The target is acyl-CoA thioesterase 2 from Alcaligenaceae, or possibly one domain of it. Enzymes of this family split acyl-CoA into a free acid and coenzyme A. The site in question combines a partly hydrophobic helical surface with neighbouring loops, and charged side chains are scattered around it.

Target sequence: MSILDRLISQLALEQVDEMRYVGRSTDIFLSGRVFGGQVLGQALMAANYTTPDDRFAHSMHAYFVRAADASLPIEYVVENIRDGGSFSVRRVSASQQGKFIFTLSCSYQTIESGLEHQVMMPAAPAPEDCVLEQDIQQELVEKIGVTKWNARLKRERPLEVRLVHPELQLELGHHEPKTMYWIRTNGVMPDDQRLHQGMLAYVSDFYLMSTALLPHARRHFDPDMQMASLDHAQWFHRPINMNEWVLYVAESTSAQAARGLVHGTFFNQAGELISSAAQEGLMRQRIIK

The starting design, a helical minibinder of 63 residues: SDDDDEEELIEVLEEILEKMENDPNVDPQFVRALLNELRKHSGKPSAKIQDLLERIYAAMRRR

The two are predicted to dock like this:
Amino acid sequence: MSILDRLISQLALEQVDEMRYVGRSTDIFLSGRVFGGQVLGQALMAANYTTPDDRFAHSMHAYFVRAADASLPIEYVVENIRDGGSFSVRRVSASQQGKFIFTLSCSYQTIESGLEHQVMMPAAPAPEDCVLEQDIQQELVEKIGVTKWNARLKRERPLEVRLVHPELQLELGHHEPKTMYWIRTNGVMPDDQRLHQGMLAYVSDFYLMSTALLPHARRHFDPDMQMASLDHAQWFHRPINMNEWVLYVAESTSAQAARGLVHGTFFNQAGELISSAAQEGLMRQRIIK
Amino acid sequence: SDDDDEEELIEVLEEILEKMENDPNVDPQFVRALLNELRKHSGKPSAKIQDLLERIYAAMRRR
């Protein structure tokens, strides 16, 4: 089973009752907490399973109510709010051991054409000309002089990320609150649009809050930073193919009161805007003794 | 396997700690950056890894 197949399996949930699903948890950040993207992806998949096959998610809105414990599975309960001729609405509640952690409302539409426009995709180097994110580790290892480094720490990841602005990872400073990444799956996903939407929802949480830190000379995992997503909105505009490169463009428009707001847009290589996201998160400085 | 990955990460973190404690030419800014990158995709946590991270951060504050 490939590393990508493991992530797909995690998103695929186990049904345990009518309108009730269970997802496995992982801790990808060494934090004891579940990555918010896991919960976004899993909750969307739970809603997908309960929704007629002739429609696809066009929007979702979520709140992260309580940090999820990475040692425990997550239970998802879906409420059927509406099934109309063209639209459906679902509400998903997530819990661990009876404690409420997350809520999502998701709206679905049947396929329909109409008037079209989009913003222009920003100029960016081709993904082949961008720095592979995991190669930043190698550069830093060399600058430090670490000798125990080996190719095993550069293992395959389920997602390939290439940095348009690698200097942002290398240089701590006061940068503009903007960044771009190329991202795709490391391997081939099934031809299943709902699964691709779930994968993009998973991906969408990787880079939002770190963008809000760029002006402040701090990194997401700095010991004095308490970081947590608080809400998340996402819109799915056009068909998604995560087997191909997606440009993720993120900009933070505001930070105040220990919160930061970040907007994201996703483009395919043809320049089509496939999705938009917005998230506010906690970015609180803690006193380290 | 996941156990092999943890042992490899532990070995790297132990070396980083030794360098922070013993090599004044190591720039803490690069160590801080490397730890941030490693945490993004390092797999399951362990008490040993958490202890090493805390000790490295403490050593960085002393510089």

At the start, the binder's first helix ran along the target's stretch from Gly145 to Trp149. Its second helix lay against the target's Leu140, Val141 and Ile144, passed close to Glu133 and reached the loop bearing Phe221. The third helix touched the target's Pro223 and Ile288.

All structures and changes in binding described here were predicted by computer, and none was measured at the bench. Each candidate was made from the best design so far and compared with it.

## Candidate 1: Gln29 to Asp

Changing Gln29 to Asp, in the binder's second helix, left predicted binding essentially unchanged. Glutamine had rested against the target's Leu172, and the shorter, negatively charged aspartate did the same. That contact apparently depended little on which of these polar side chains supplied it. The starting design remained the best design so far.

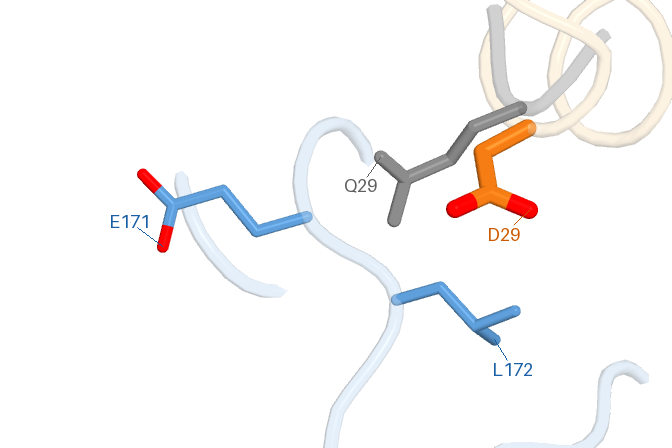
Gln29 to Asp beside the target's Glu171 and Leu172, with the old side chain in gray, the new one in orange and target residues in blue. The close-ups each come from a single predicted structure, whose polar contacts are dashed; the description keeps to bonds found in a majority of the models.

## Candidate 2: Lys19 to Trp

The mutation Lys19 to Trp, in the first helix, caused a large predicted loss. Lysine had lain against the target's Gly145, whereas with tryptophan the binder could not be placed reliably at all. A slender, flexible lysine can bend along a loop's backbone, and a rigid double ring may not have fitted there. The mutation was discarded.

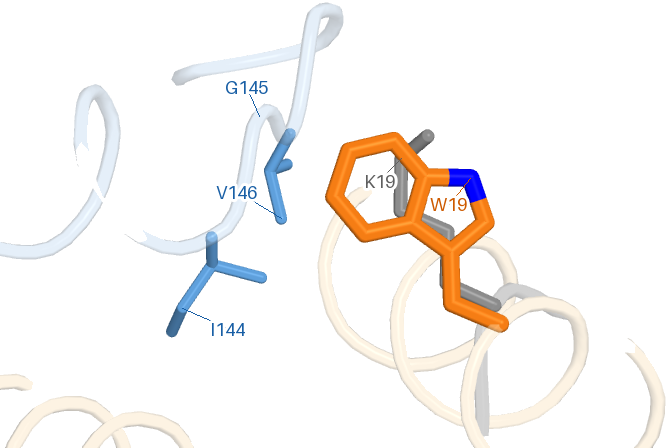
Lys19 to Trp, shown with the target's Ile144, Gly145 and Val146.

## Candidate 3: Ile16 to Tyr

Ile16 to Tyr, one turn earlier in the same helix, also brought a large predicted loss. Isoleucine had only grazed the target's Val146, and the tyrosine version had no trustworthy bound structure. So slight a contact hardly explains the result. The larger ring may have crowded the interface or disturbed the binder's own helices, and isoleucine was kept.

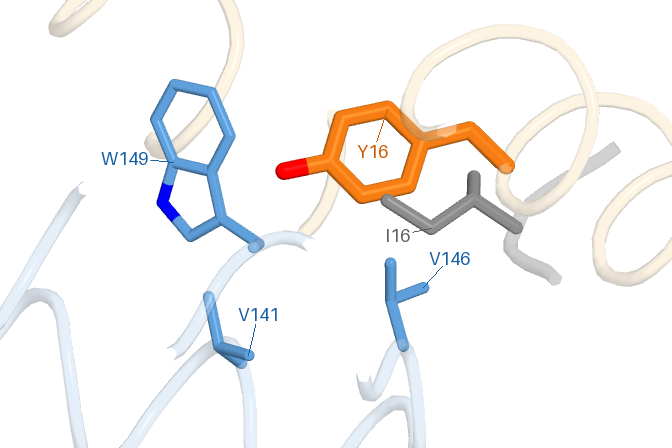
Ile16 to Tyr near the target's Val141, Val146 and Trp149.

## Candidate 4: Val26 to Tyr and Pro45 to Trp

Two loop mutations, Val26 to Tyr and Pro45 to Trp, together gave a predicted loss. Tyrosine merely brushed the target's Ile144, as valine had. Proline had sat against the target's Leu30, but tryptophan found no lasting partner.

Elsewhere, the binder's Glu8 and Ile16 picked up contacts, while its Leu38 left the target's Trp149 and its Glu15 stopped leaning on Lys148. The added rings seemed to supply bulk without a good fit, although neither could be blamed individually. Both were dropped.

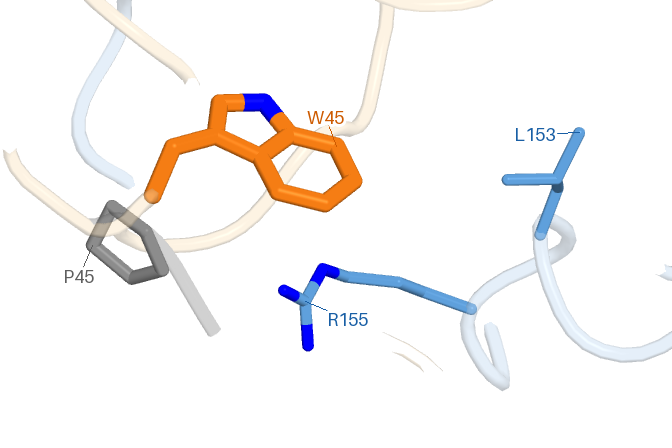
Pro45 to Trp, with the old binder laid onto the new pose and the target's Leu153 and Arg155 drawn.

## Candidate 5: Leu9 to Gly and Glu37 to Lys

Pairing Leu9 to Gly in the first helix with Glu37 to Lys in the second produced a predicted loss. The binder's Glu37 had lain against the target's Ile136 and Gln137, close to the like charge of Glu133. Lysine turned that repulsion into a salt bridge, hydrogen-bonded to Gln169 and touched Gln137 and Trp149, though no longer Ile136.

Meanwhile, glycine gave up leucine's faint contact with the target's Leu30. Glycine also tends to destabilize helices, so it may have masked a useful charge reversal, but the two effects were not separated. Neither mutation was carried forward.

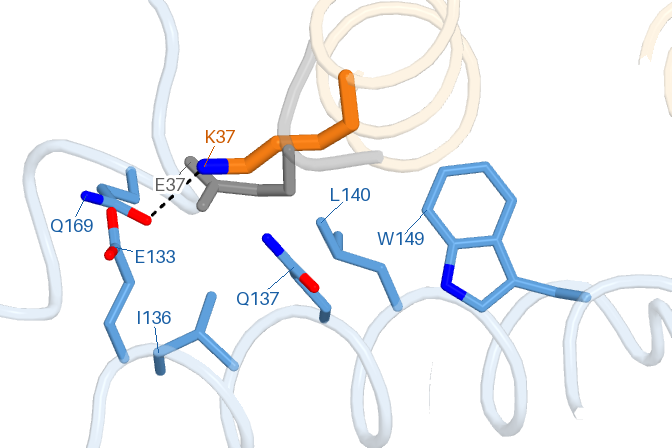
Glu37 to Lys among the target's Glu133, Ile136, Gln137, Leu140, Trp149 and Gln169.

## Candidate 6: Glu37 to Asp and Tyr57 to Trp

Glu37 to Asp, combined with Tyr57 to Trp in the third helix, made no appreciable difference to predicted binding. Aspartate hydrogen-bonded to the target's Gln137 and lost touch with Ile136, but still held a negative charge near Glu133. Tryptophan kept tyrosine's contact with the target's Pro223 and extended it to Asp222. These changes may have been minor or may have cancelled, and the starting design stayed in place.

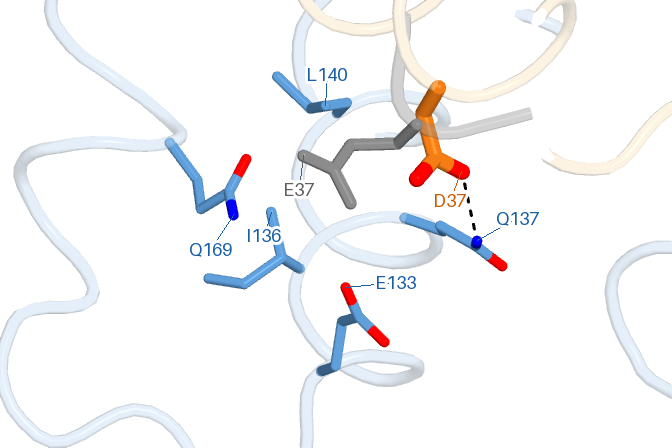
Glu37 to Asp, shown with the target's Glu133, Ile136, Gln137, Leu140 and Gln169.

## Candidate 7: Phe30 to Ala and Leu34 to Phe

Phe30 to Ala and Leu34 to Phe, a turn apart on the second helix, delivered a large predicted gain. The binder's Phe30 had covered the target's Leu140, Lys143 and Ile144, and alanine retained only Lys143. The new Phe34 kept leucine's contacts with Leu140, Val141 and Ile144 and also reached Trp149.

The binder shifted on the target as well. Its Leu9 met Trp149, its Glu11 met Lys148 and its Arg32 hydrogen-bonded to the backbone of Ala217, while its Glu15 no longer pressed against Thr147. Moving the aromatic ring along the helix plausibly filled the hydrophobic patch better, with alanine leaving room to settle, but the credit belonged to the pair. This became the best design so far.

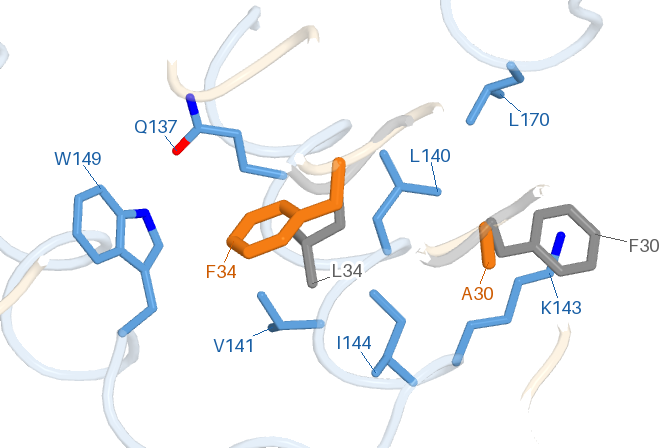
Leu34 to Phe and Phe30 to Ala against the target's Gln137, Leu140, Val141, Lys143, Ile144, Trp149 and Leu170.

## Candidate 8: Glu11 to Tyr

With Glu11 to Tyr in the first helix came a predicted loss. Glutamate had lain against the target's Lys148, a suitably positive neighbour, which the uncharged tyrosine only skimmed. Some contacts formed elsewhere, but the binder's Asp5 and Glu8 lost their salt bridges to the target's Arg152, and its Leu9 left Trp149. The start of the helix appeared to have loosened, and Glu11 was retained.

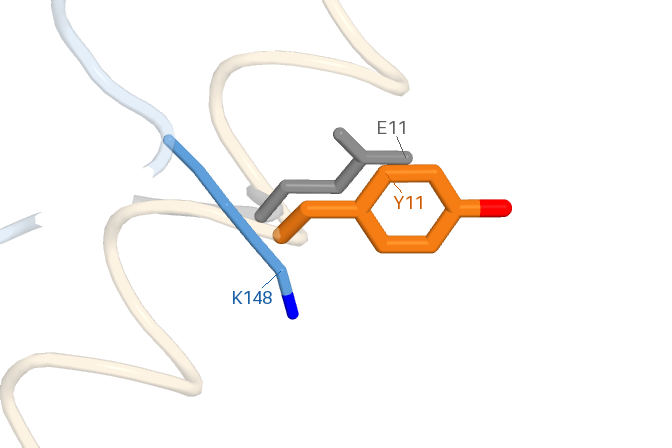
Glu11 to Tyr next to the target's Lys148.

## Candidate 9: Lys44 to Tyr

Lys44 to Tyr, in the loop after the second helix, led to a predicted loss. Lysine had made glancing contact with the target's Gly32 and Arg33, and tyrosine settled more fully against Arg33. In the first helix, however, the binder's Glu11 and Glu15 stopped resting on the target's Lys148, even as contacts with Val146 and Thr147 appeared. The local improvement may have cost a better fit elsewhere, and it was not kept.

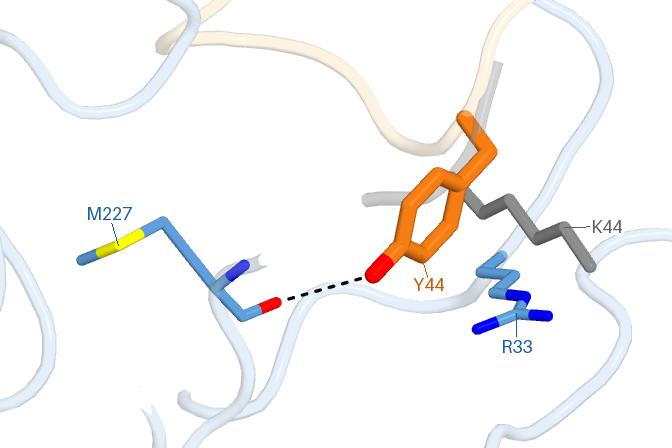
Lys44 to Tyr, shown with the target's Arg33 and Met227.

## Candidate 10: Ala33 to Gln

The second-helix mutation Ala33 to Gln resulted in a predicted loss. Alanine had nestled against the target's Leu140 and Leu172. Glutamine kept Leu140 but exchanged Leu172 for Leu170, hydrogen-bonding to that residue's backbone. A small nonpolar group probably suited this spot between leucines better than a longer polar one, even with the added bond. Alanine stayed.

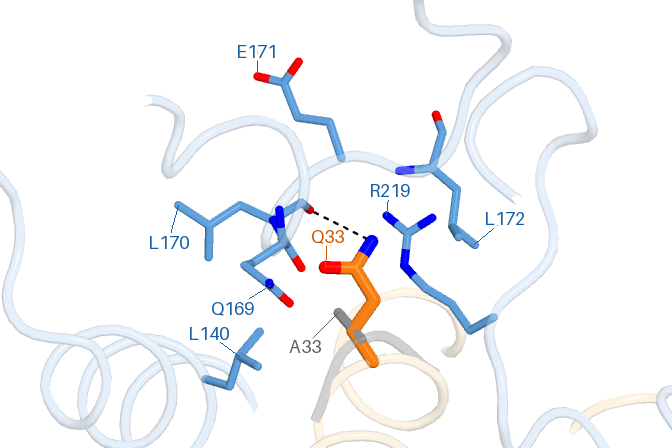
Ala33 to Gln among the target's Leu140, Gln169, Leu170, Glu171, Leu172 and Arg219.

## Candidate 11: Glu37 to Gln

Glu37 to Gln yielded a predicted gain. Glutamine, nearly the same shape as glutamate, preserved the contacts with the target's Ile136 and Gln137 and formed a hydrogen bond to Gln169. It also removed the negative charge beside the target's Glu133, and elsewhere the binder's Arg32 no longer sat near the like-charged Arg218.

Relief of repulsion was a likely cause. That reading fitted aspartate, which had kept the charge in a candidate that gained nothing, while lysine had been tested only alongside Leu9 to Gly. With Gln37 added to Ala30 and Phe34, this became the best design so far.

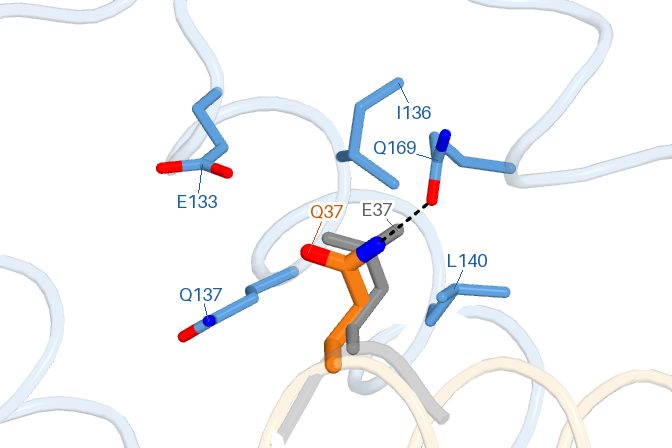
Glu37 to Gln, shown with the target's Glu133, Ile136, Gln137, Leu140 and Gln169.

## Candidate 12: Arg39 to His

After Arg39 to His, at the end of the second helix, predicted binding held about level. Arginine had both leaned on the target's Phe221 and hydrogen-bonded to its backbone, and histidine kept only the packing. The binder's His41 also left the target's Phe206. The hydrogen bond thus seemed dispensable here, but the best design so far kept Arg39.

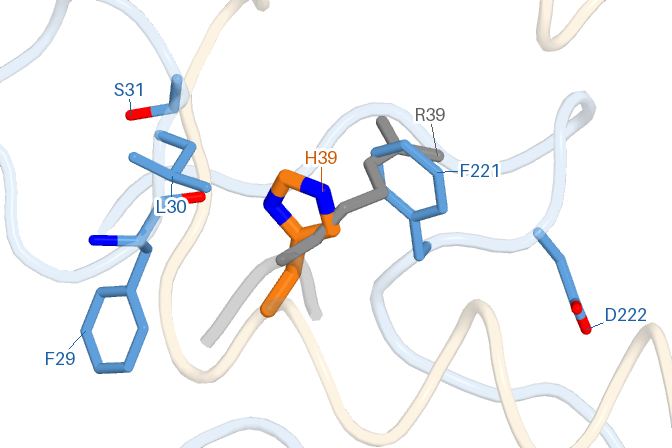
Arg39 to His near the target's Phe29, Leu30, Ser31, Phe221 and Asp222.

## Candidate 13: Asp27 to Asn and Arg39 to His

Combining Asp27 to Asn with Arg39 to His caused a large predicted loss. Neither side chain at binder position 27, in the loop before the second helix, touched the target consistently. His39 lay against the target's Leu30 and Phe221, again without the backbone bond. In the first helix, Leu9 left the target's Leu30, Glu11 left Lys148 and Glu15 lost its hydrogen bond to the Lys148 backbone.

Since His39 alone had been tolerated, suspicion fell on Asn27 or on the combination. The local contacts offered no explanation, though aspartate may have helped shape the binder's loop. Both mutations were rejected.

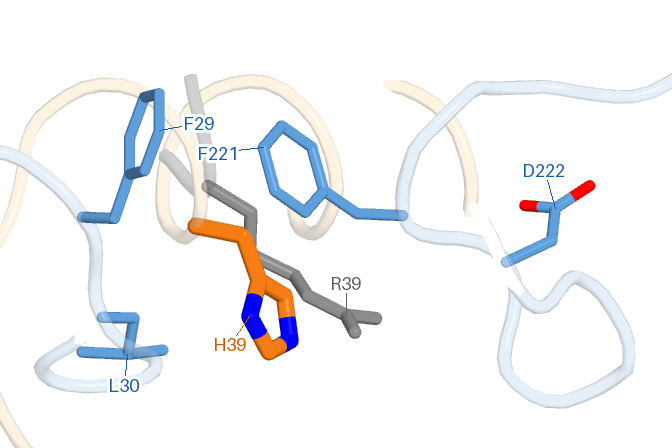
Arg39 to His, shown with the target's Phe29, Leu30, Phe221 and Asp222.

## Candidate 14: Ala33 to Gly and Arg39 to His

For Ala33 to Gly together with Arg39 to His, the outcome was a large predicted loss. Without alanine's methyl group, the binder lost the target's Leu172 and only grazed Leu140 and Arg219. His39 again rested on Phe221. Despite new contacts elsewhere, the binder's Asp5, Leu9 and Glu11 parted from the target's Arg152, Leu30 and Lys148, respectively.

Glycine, alone or together with His39, probably weakened both the hydrophobic fit and the helix. Taken with the glutamine result, this suggested that alanine was well sized for the position. Neither mutation was kept.

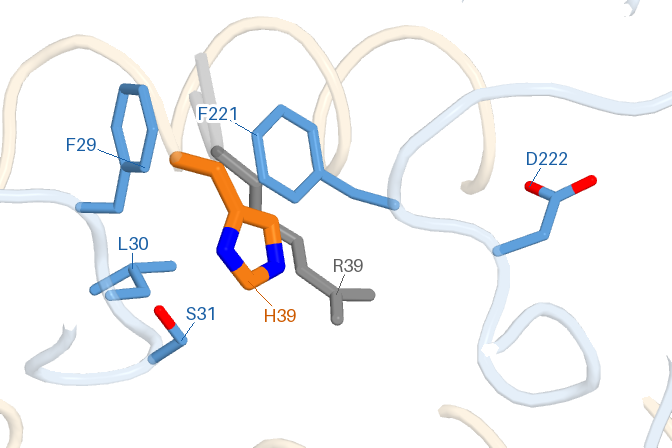
Arg39 to His beside the target's Phe29, Leu30, Ser31, Phe221 and Asp222.

## What this target wants from a binder

The best design overall was candidate 11, carrying Phe30 to Ala, Leu34 to Phe and Glu37 to Gln. It showed a large predicted gain over the start, and its interface was modelled with confidence.

Final sequence: SDDDDEEELIEVLEEILEKMENDPNVDPQAVRAFLNQLRKHSGKPSAKIQDLLERIYAAMRRR

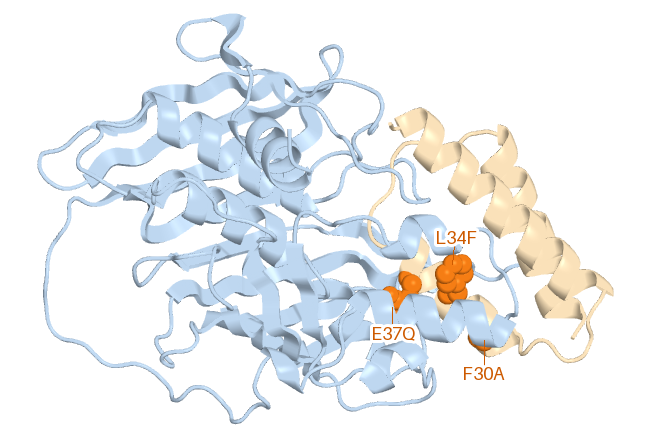
The whole final complex, with the target in pale blue, the binder in pale orange and the side chains that differ from the start as orange spheres.

The predictions favored a hydrophobic centre on the binder's second helix. Phe34, paired with a small Ala30, covered the target's Leu140, Val141, Ile144 and Trp149, flanked by the binder's Val31 and Leu38. Position 33 did best with alanine against the target's leucines, and position 37 with neutral glutamine near its Glu133 and Gln169. The binder's Arg32, Asn36 and Arg39 hydrogen-bonded to the target's backbone at Ala217 and Phe221, although histidine alone was tolerated at 39.

On the first helix, the favored design set Leu9 and Val12 against the target's Trp149. Its acidic Asp5, Glu8 and Glu11 faced the target's Arg152, Arg155 and Lys148, while Glu15 bonded to the backbone of Thr147 and Lys148.

The predictions argued against aromatic rings at binder positions 11, 16, 19 and 44, and against a negative charge facing the target's Glu133. Less directly, because the mutations came in pairs, they also discouraged glycine in the contacting helices, bulky rings at 26 and 45, and the loss of the binder's Asp27.